Designing a minibinder for an actinomycete Activator of Hsp90 ATPase-like protein

The surface covered by this binder was mostly a stretch of beta strands, with loops and part of a helix at its margins. Arginines were scattered across it, among acidic, polar and small hydrophobic side chains. It belonged to an Activator of Hsp90 ATPase-like protein from Actinomycetes, and the sequence used may represent only one domain. Every structure and every effect on binding described here was computed, and none was measured.

Target sequence: MSEVGRTQDVGYEVGVSKTFDATLDRVWQHLVSPAGFGTWVGAGARLPSGRGEQYQADDGTTGELRSLHTGDRIRATCRPPGWTHDTTIQLTVRPAAGDRTTVRLHQEWLADAHEREQQREHWRAVMARLEQDLSIPTTE

Starting binder, 65 residues: QRLKLRDPEGNEYDLSTMTRRSLRRLLRYVRRGEDAEAAEVLEVYGYEDPEEARTFIRLILEEFR

Predicted starting complex, target first:
């Protein structure tokens, strides 16, 4: 009997979401800005300008942009530091009641349950940091 | 087909963020009555409350019979 993940035909997957008290436009603009992209991808990383272009964060995280649909979703590969394989991440934004916005991170091609749990905690921490960014009142 | 479903209270349940592969798996589990497996897919997409997941499964079955 095969165990999940042994064949590598799908990989393990994880998802994390959070609803932010901010408009979709504000959330999206933050996610694609240098500051926001650095928050969820890794400090020093910048959103590449085109499909197939690579990014790298200061901690060694690397990846390649697969698609970007403004105001909707971003797909990219993601290889955390020290890992020997790529994963694929997808970040989506959706309107929620009261002019709020739900952001969802999905990741696939995780090798096992240990990687899945590690990344789940990582993305939960990322969501908390994004909430701090977006909860700061606009200053003049 | 509708990818945003609503319960009687008007709460929205959204399939539009799912990958095509995950959606296909979810529909298969729901149609076969494999609710535990369906709930695991929904948990990955943010529906972690068991009651919320049960409602979503019912709505999917109604929409995609």
């Amino acid at each position: 009997m095969s165990e999940v993940g042994r064949t590598q035909d799908v990989g393990y997957e994880v998802g994390v979401s959070k609803t932010f008290d901010a408009t979709l436009d504000r959330v999206w603009q933050h996610l694609v800005s240098p500051a926001g992209f650095g928050t969820w991808v890794g400090a020093g990383a910048r959103l590449p300008s085109g499909r197939g272009e690579q990014y790298q964060a200061d901690d060694g995280t690397t990846g390649e942009l697969r698609s970007l649909h403004t105001g909707d979703r971003i797909r990219a590969t993601c290889r955390p530091p020290g890992w020997t394989h790529d994963t694929t991440i997808q970040l989506t934004v959706r309107p929620a009641a009261g002019d709020r916005t739900t952001v969802r991170l999905h990741q696939e091609w995780l090798a096992d349950a240990h990687e899945r749990e590690q990344q789940r905690e990582h993305w939960r921490a990322v969501m908390a940091r994004l909430e701090q960014d977006l909860s700061i009142p606009t200053t003049e | 087909q509708r990818l945003k479903l609503r319960d009687p209270e008007g709460n929205e349940y959204d399939l539009s963020t799912m990958t095509r592969r995950s959606l296909r798996r979810l529909l298969r589990y729901v149609r076969r009555g494999e609710d535990a497996e369906a709930a695991e897919v929904l948990e990955v997409y943010g529906y972690e409350d068991p009651e919320e997941a049960r409602t979503f499964i019912r709505l999917i079955l109604e929409e995609f019979r």

In the starting model, the binder's Asp14 formed a salt bridge with target Arg94, and the nearby loop residues Ser16 and Thr17 reached target Arg73, Gln90, Thr92 and Arg94. From the binder's first helix, Arg21 and Arg25 paired with target Glu108 and Glu13, respectively. From its second, Val44 and Tyr45 met target Glu13, Val14, Arg104 and His106. A script chose the edits, and each was made on and compared with the working design, meaning the best binder up to that point.

Trial 1. The Gly46→Glu variant was predicted to bind the target worse. Gly46 sat in the loop after the binder's second helix, just grazing target Ser17 and Arg104. With glutamate there, the binder could not be placed reliably. An acid near an arginine looks attractive, but glycine needs little room and allows backbone angles that other residues resist, and either property may have mattered more.

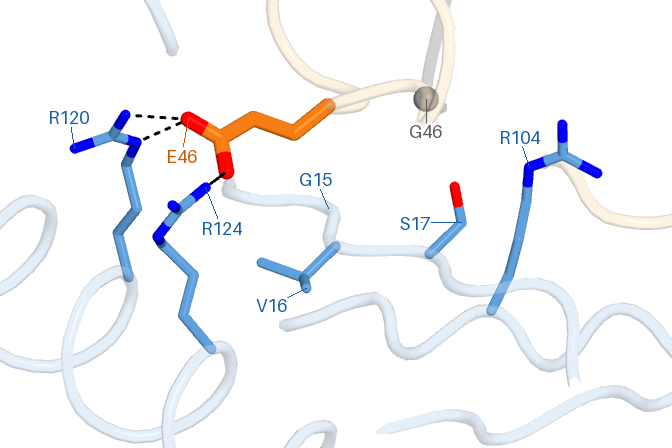
Gly46→Glu near target Ser17, Arg104 and Arg120, with the old side chain in gray, the new one in orange and target residues in blue, as in all the close-ups. Throughout, dashed lines are the polar contacts of just the one model drawn; the description keeps to bonds found in a majority of the models.

Trial 2. Gly46→Tyr probably impaired binding, according to the prediction. An aromatic ring can stack against an arginine, but in place of glycine's light touch on target Ser17 and Arg104 came a complex of uncertain geometry. The loop may have had no space for a ring.

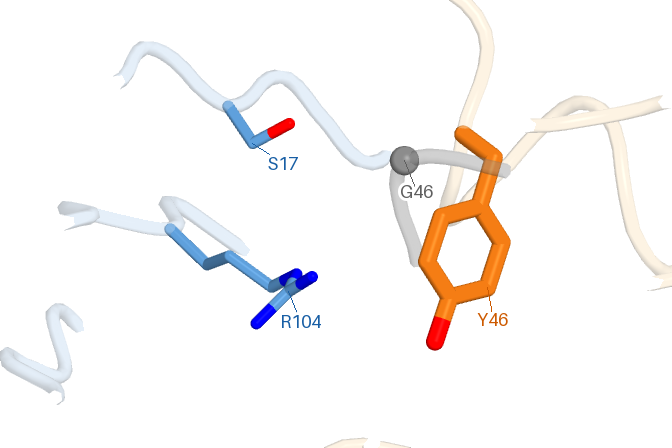
Gly46→Tyr beside target Ser17 and Arg104.

Trial 3. Once Thr17→Arg was introduced, the modelled interaction weakened. In the binder loop following the second strand, Thr17 had hydrogen-bonded through its backbone to target Gln90 and rested against Thr92 and Arg94. The variant had no dependable placement, perhaps because a long side chain could not fit where the compact threonine had been.

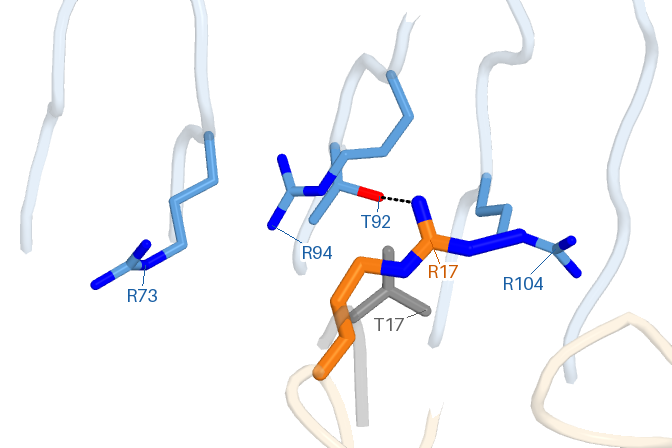
Thr17→Arg among target Arg73, Thr92, Arg94 and Arg104.

Trial 4. The Thr17→Lys variant was also expected to bind less well. Threonine's contacts with target Gln90, Thr92 and Arg94 again gave way to an uncertain arrangement. Lysine and arginine are both long and positive, so these trials could not separate poor fit from repulsion by the target's arginines.

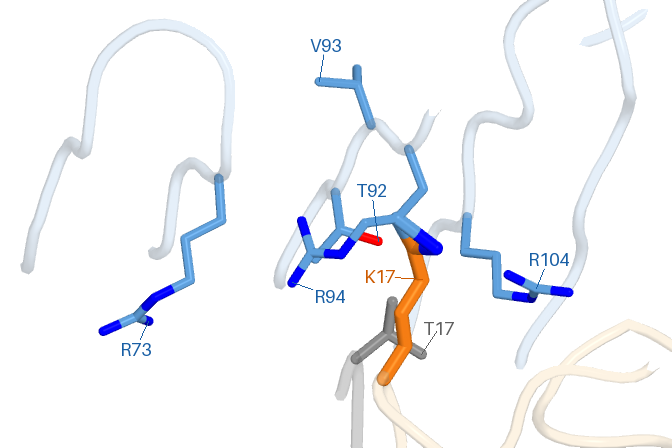
Thr17→Lys with target Arg73, Thr92, Val93 and Arg94.

Trial 5. Gly46→Gln likely reduced predicted binding. Glutamine has roughly the shape of glutamate without the charge, yet it too left the binder without a trustworthy position, where glycine had brushed target Ser17 and Arg104. That pointed toward the loss of glycine itself as the likelier cause.

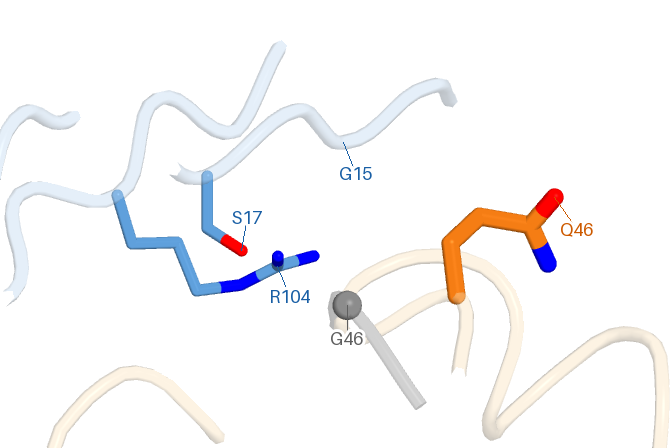
Gly46→Gln near target Gly15, Ser17 and Arg104, with the variant laid onto the earlier design's pose.

Trial 6. With Glu48→His in place, the computed interaction stayed about the same. This residue lay further along the same binder loop as Gly46, and neither glutamate nor histidine kept a lasting contact with the target. There was apparently little to lose or gain, and the edit was not kept.

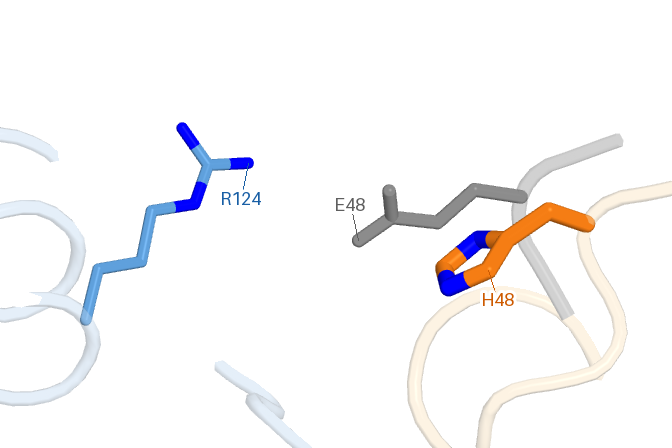
Glu48→His with target Arg124.

Trial 7. The Glu48→Phe variant bound the target worse in the prediction, and its placement was doubtful. Since Glu48 had no stable partner on the target, lost contacts did not explain the result. A large hydrophobic ring may have disturbed the binder loop in a way that the smaller, more polar histidine had not.

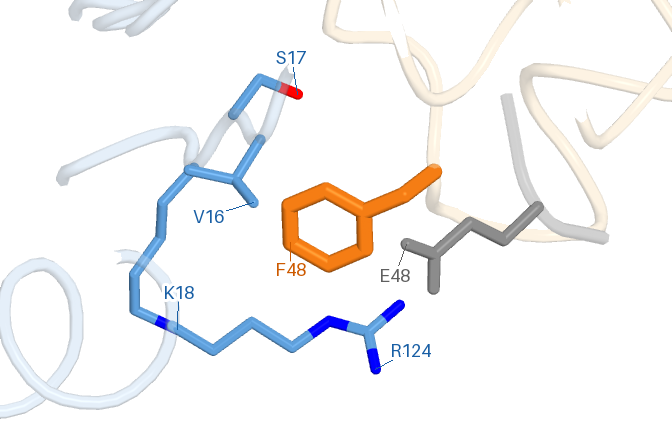
Glu48→Phe near target Val16, Ser17, Lys18 and Arg124.

Trial 8. Asp14→Phe probably made little difference to computed binding. On the binder's second strand, the salt bridge to target Arg94 was exchanged for packing against that same arginine. The binder also shifted, so that the backbone of its Gly46 hydrogen-bonded to target Ser17 and Arg104, and its Tyr47 leaned on Arg104. These gains may have only offset the lost charge pair, and the working design kept Asp14.

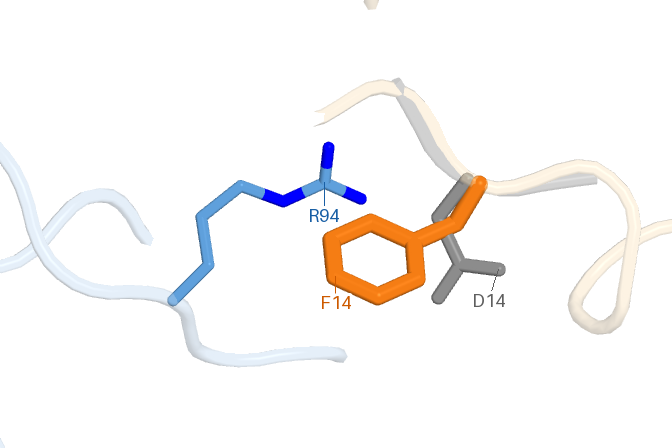
Asp14→Phe beside target Arg94, with the old binder laid onto the new pose.

Trial 9. After Gly46→Asp was introduced, the predicted interaction grew weaker. Even this short side chain left the docking uncertain, in place of glycine's slight contact with target Ser17 and Arg104. Acidic, neutral and aromatic replacements had now all fared worse, suggesting that the binder loop relied on glycine's small size or backbone freedom.

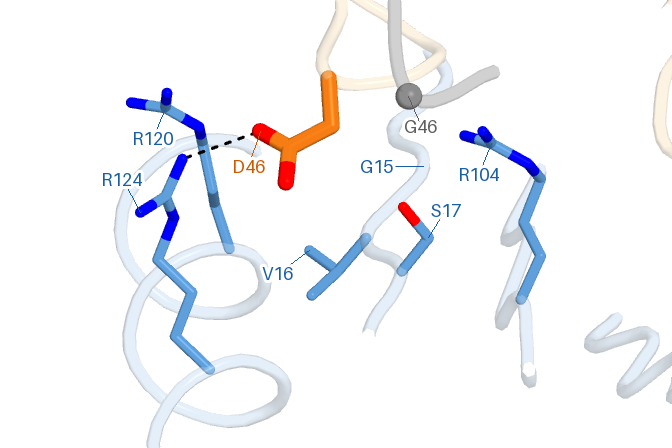
Gly46→Asp near target Gly15, Val16, Ser17 and Arg104.

Trial 10. The Glu12→Val variant was predicted to bind the target far better. Glu12, on the binder's second strand, had made no lasting target contact. Valine packed against target Arg94 and Pro95 and formed a backbone-to-backbone hydrogen bond with Pro95. The binder moved as well: its Asn11 now lay against target Ala97 and hydrogen-bonded to that residue's backbone, and its Asp14 packed against Arg94. In exchange, binder Ser16 lost its hydrogen bonds to target Arg73 and Arg94, and binder Thr17 came away from Arg94. Valine favors strand geometry and offers a nonpolar surface to a proline ring and an arginine's stem, which plausibly seated this strand on the target. The variant became the working design.

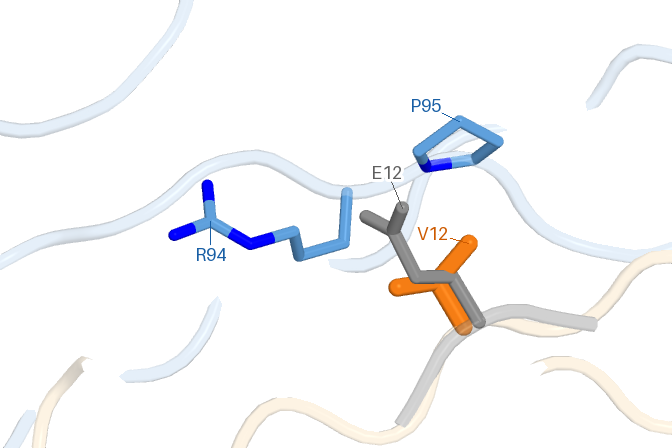
Glu12→Val against target Arg94 and Pro95, with the old binder laid onto the new pose.

Trial 11. Thr17→Glu probably impaired binding severely, the prediction indicated. In the new working design, the binder's Thr17 lay against target Gln90 and still bonded to it through the backbone. Glutamate left no convincing bound arrangement. With both signs of charge now unfavorable here, side-chain length or the loss of threonine's branched shape seemed a better explanation than charge alone.

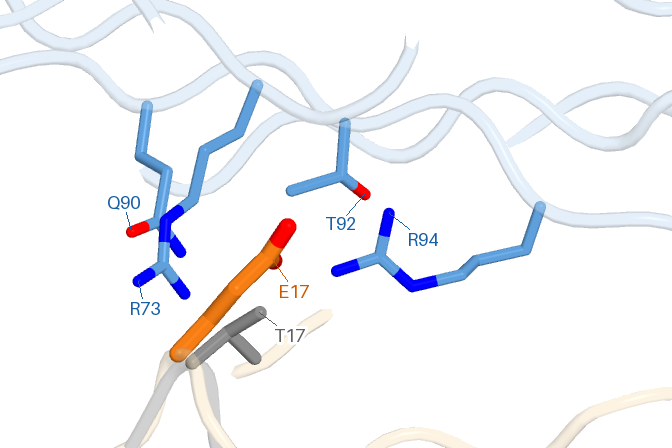
Thr17→Glu near target Arg73, Gln90, Thr92 and Arg94, with the variant laid onto the earlier design's pose.

Trial 12. Once Glu48→Lys was introduced, the modelled interaction weakened sharply. In the shifted pose, the binder's Glu48 had become part of the interface, packing against target Val16, hydrogen-bonding to the backbone of Ser17 and forming salt bridges with Arg120 and Arg124. The lysine variant could not be positioned with any certainty, plausibly because it turned attraction to those arginines into repulsion. Histidine had been tolerated only in the earlier pose, when this position had no steady partner.

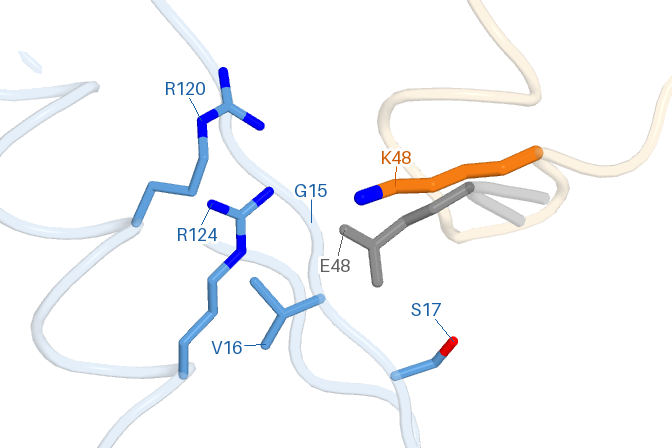
Glu48→Lys near target Val16, Ser17, Arg120 and Arg124.

Trial 13. The Tyr47→Trp variant was expected to bind much worse. Tyr47, between Gly46 and Glu48 in the binder loop, had packed against target Arg104, a natural partner for an aromatic ring. Tryptophan is aromatic too, but it yielded no reliable complex. Its larger, differently shaped ring system may not have fitted the same space.

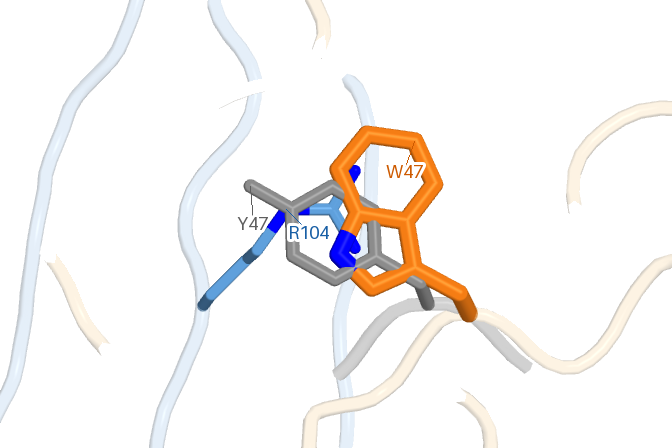
Tyr47→Trp beside target Arg104.

Trial 14. Tyr47→Ile likely cost a great deal of predicted binding. Tyrosine's packing against target Arg104 was again replaced by an ill-defined arrangement. Isoleucine is hydrophobic but has neither a flat ring nor a hydroxyl. Together with the tryptophan result, this suggested a need for something close to tyrosine's own shape, whether for meeting Arg104 or for supporting the binder loop.

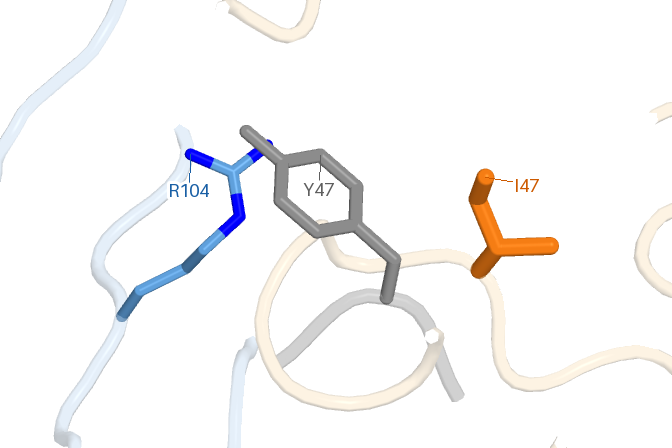
Tyr47→Ile beside target Arg104.

Trial 15. With Val44→Ala introduced, the computed interaction strengthened. Near the end of the binder's second helix, Val44 had packed against target Glu13 and Val14, while its backbone hydrogen-bonded to the backbone of Gly15 and to His106. Alanine gave up the Val14 contact and kept the rest. Elsewhere, the backbone of binder Ser16 regained its hydrogen bond to target Arg73. Alanine suits a helix better than valine does, and its smaller size may have let the binder settle more comfortably against the target's strand. The edit joined Glu12→Val in the working design.

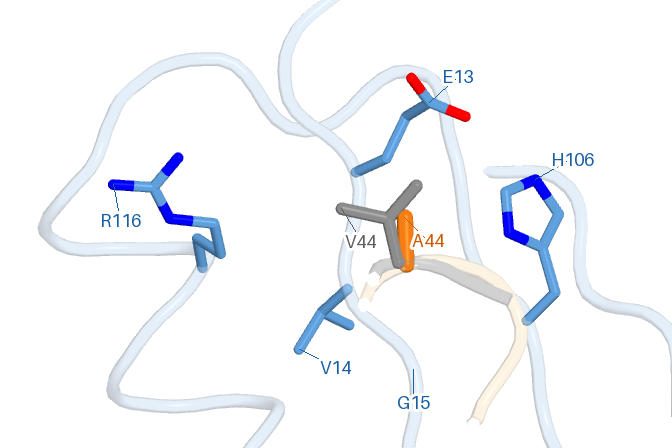
Val44→Ala near target Glu13, Val14, Gly15 and His106.

Trial 16. The Glu43→Asp variant was predicted to bind about as well. Glu43, on the binder's second helix, formed a salt bridge with target Arg120, and the shorter aspartate preserved it. The flexible arginine could presumably reach either acid. With no advantage to the edit, Glu43 stayed.

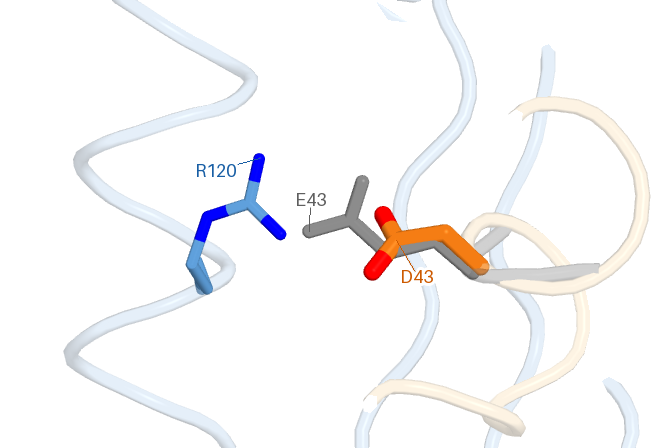
Glu43→Asp with target Arg120.

Trial 17. Gln1→Arg probably left modelled binding where it was. Neither residue at the binder's N-terminus held a contact with the target, so the added positive charge presumably sat too far away to matter. The edit was not carried forward.

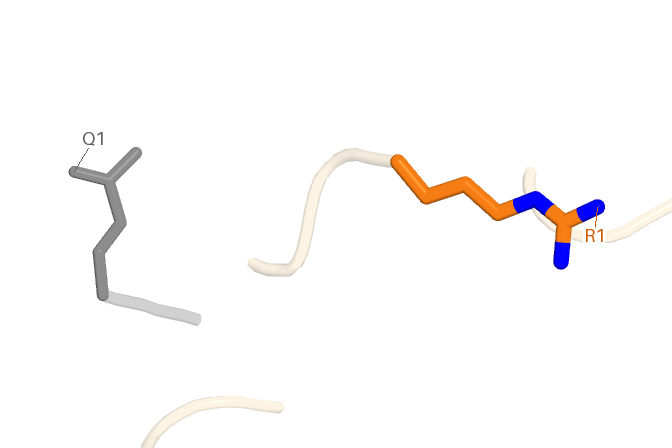
Gln1→Arg, with the old binder laid onto the new pose and no target residue close enough to be drawn.

Trial 18. After Tyr45→Trp was introduced, the predicted interaction persisted largely unaltered. At the end of the binder's second helix, tryptophan packed against target His106 as tyrosine had. Binder Glu48 also picked up a hydrogen bond to target Ser17, without any clear overall benefit. This position seemed more accommodating of a larger ring than position 47, but the working design retained Tyr45.

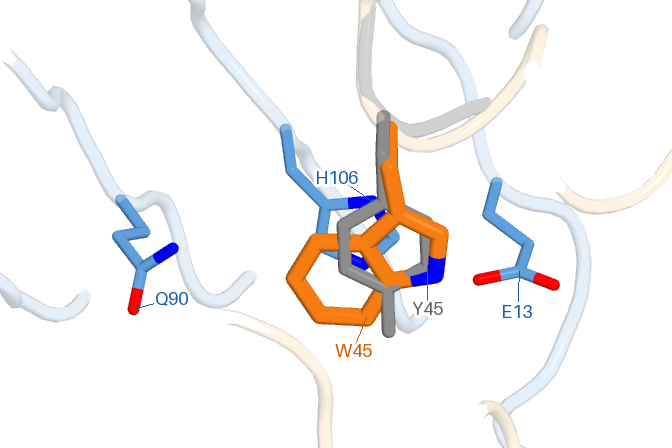
Tyr45→Trp near target Glu13, Gln90 and His106.

Trial 19. The Thr17→Phe variant bound far worse in the prediction. Binder Thr17 had rested on target Thr92, with its backbone bonded to Gln90. Phenylalanine kept those contacts and added packing against target Asp72, Arg73 and Arg94, while binder Arg25 gained a salt bridge with target Glu13. However, binder Val12 lost both its packing and its backbone bond with target Pro95, and binder Asn11 lost its hydrogen bond to Ala97. The bulky ring appeared to make its own contacts at the expense of the neighboring strand's, consistent with the poor showing of every larger residue tried here. The edit was dropped.

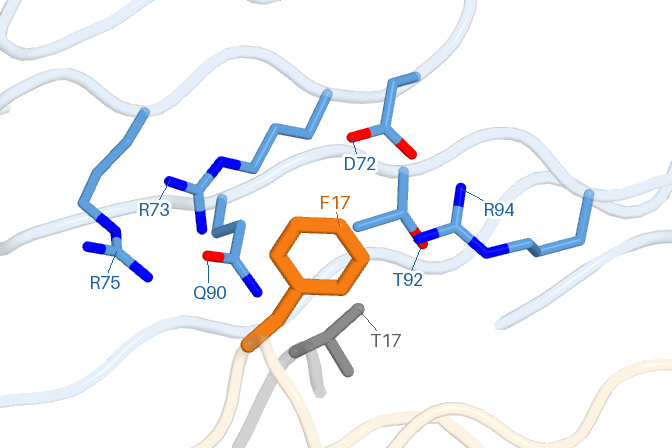
Thr17→Phe among target Asp72, Arg73, Gln90, Thr92 and Arg94.

The best design overall carried Glu12→Val and Val44→Ala. It was predicted to bind far better than the starting binder, and its interface was modelled with confidence.

Final binder: QRLKLRDPEGNVYDLSTMTRRSLRRLLRYVRRGEDAEAAEVLEAYGYEDPEEARTFIRLILEEFR

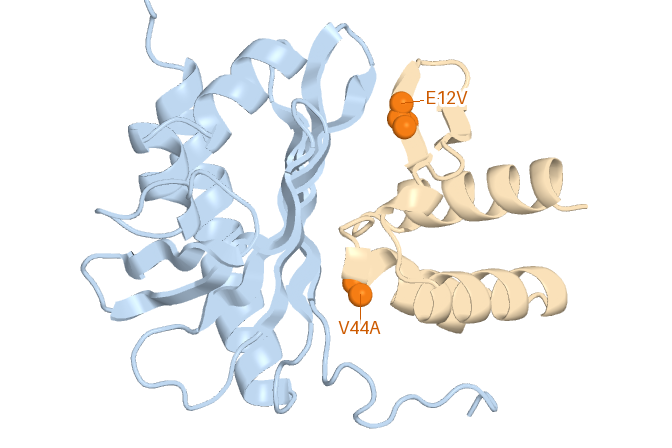
The whole final complex, with the target in pale blue, the binder in pale orange and the side chains that differ from the start as orange spheres.

On one side of this site, the predictions favored a binder strand lying along target Arg94, Pro95 and Ala97. The largest gain came from a compact, hydrophobic valine at binder position 12, with Asn11 reaching target Ala97 and Asp14 pairing with Arg94. Just beyond, they favored a small threonine at position 17, next to target Gln90 and Thr92. Longer or bulkier residues there were unfavorable whatever their charge, even when they made additional contacts.

On the other side, they favored alanine at binder position 44, with its backbone bonded to target Gly15 and His106, and an aromatic residue at 45, either tyrosine or tryptophan, against His106. The loop that followed did best with glycine at 46, whose backbone met target Ser17 and Arg104 in the final model, and tyrosine at 47 against Arg104. Acids faced the surrounding target arginines: glutamate or aspartate at binder position 43 for Arg120, Glu48 for Arg124 and the untested Glu52 for Arg104. The edits that the predictions argued against were adding a side chain at 46, swapping Tyr47 for a larger ring or a branched aliphatic residue, putting a positive charge or a large hydrophobic ring at 48, and enlarging position 17.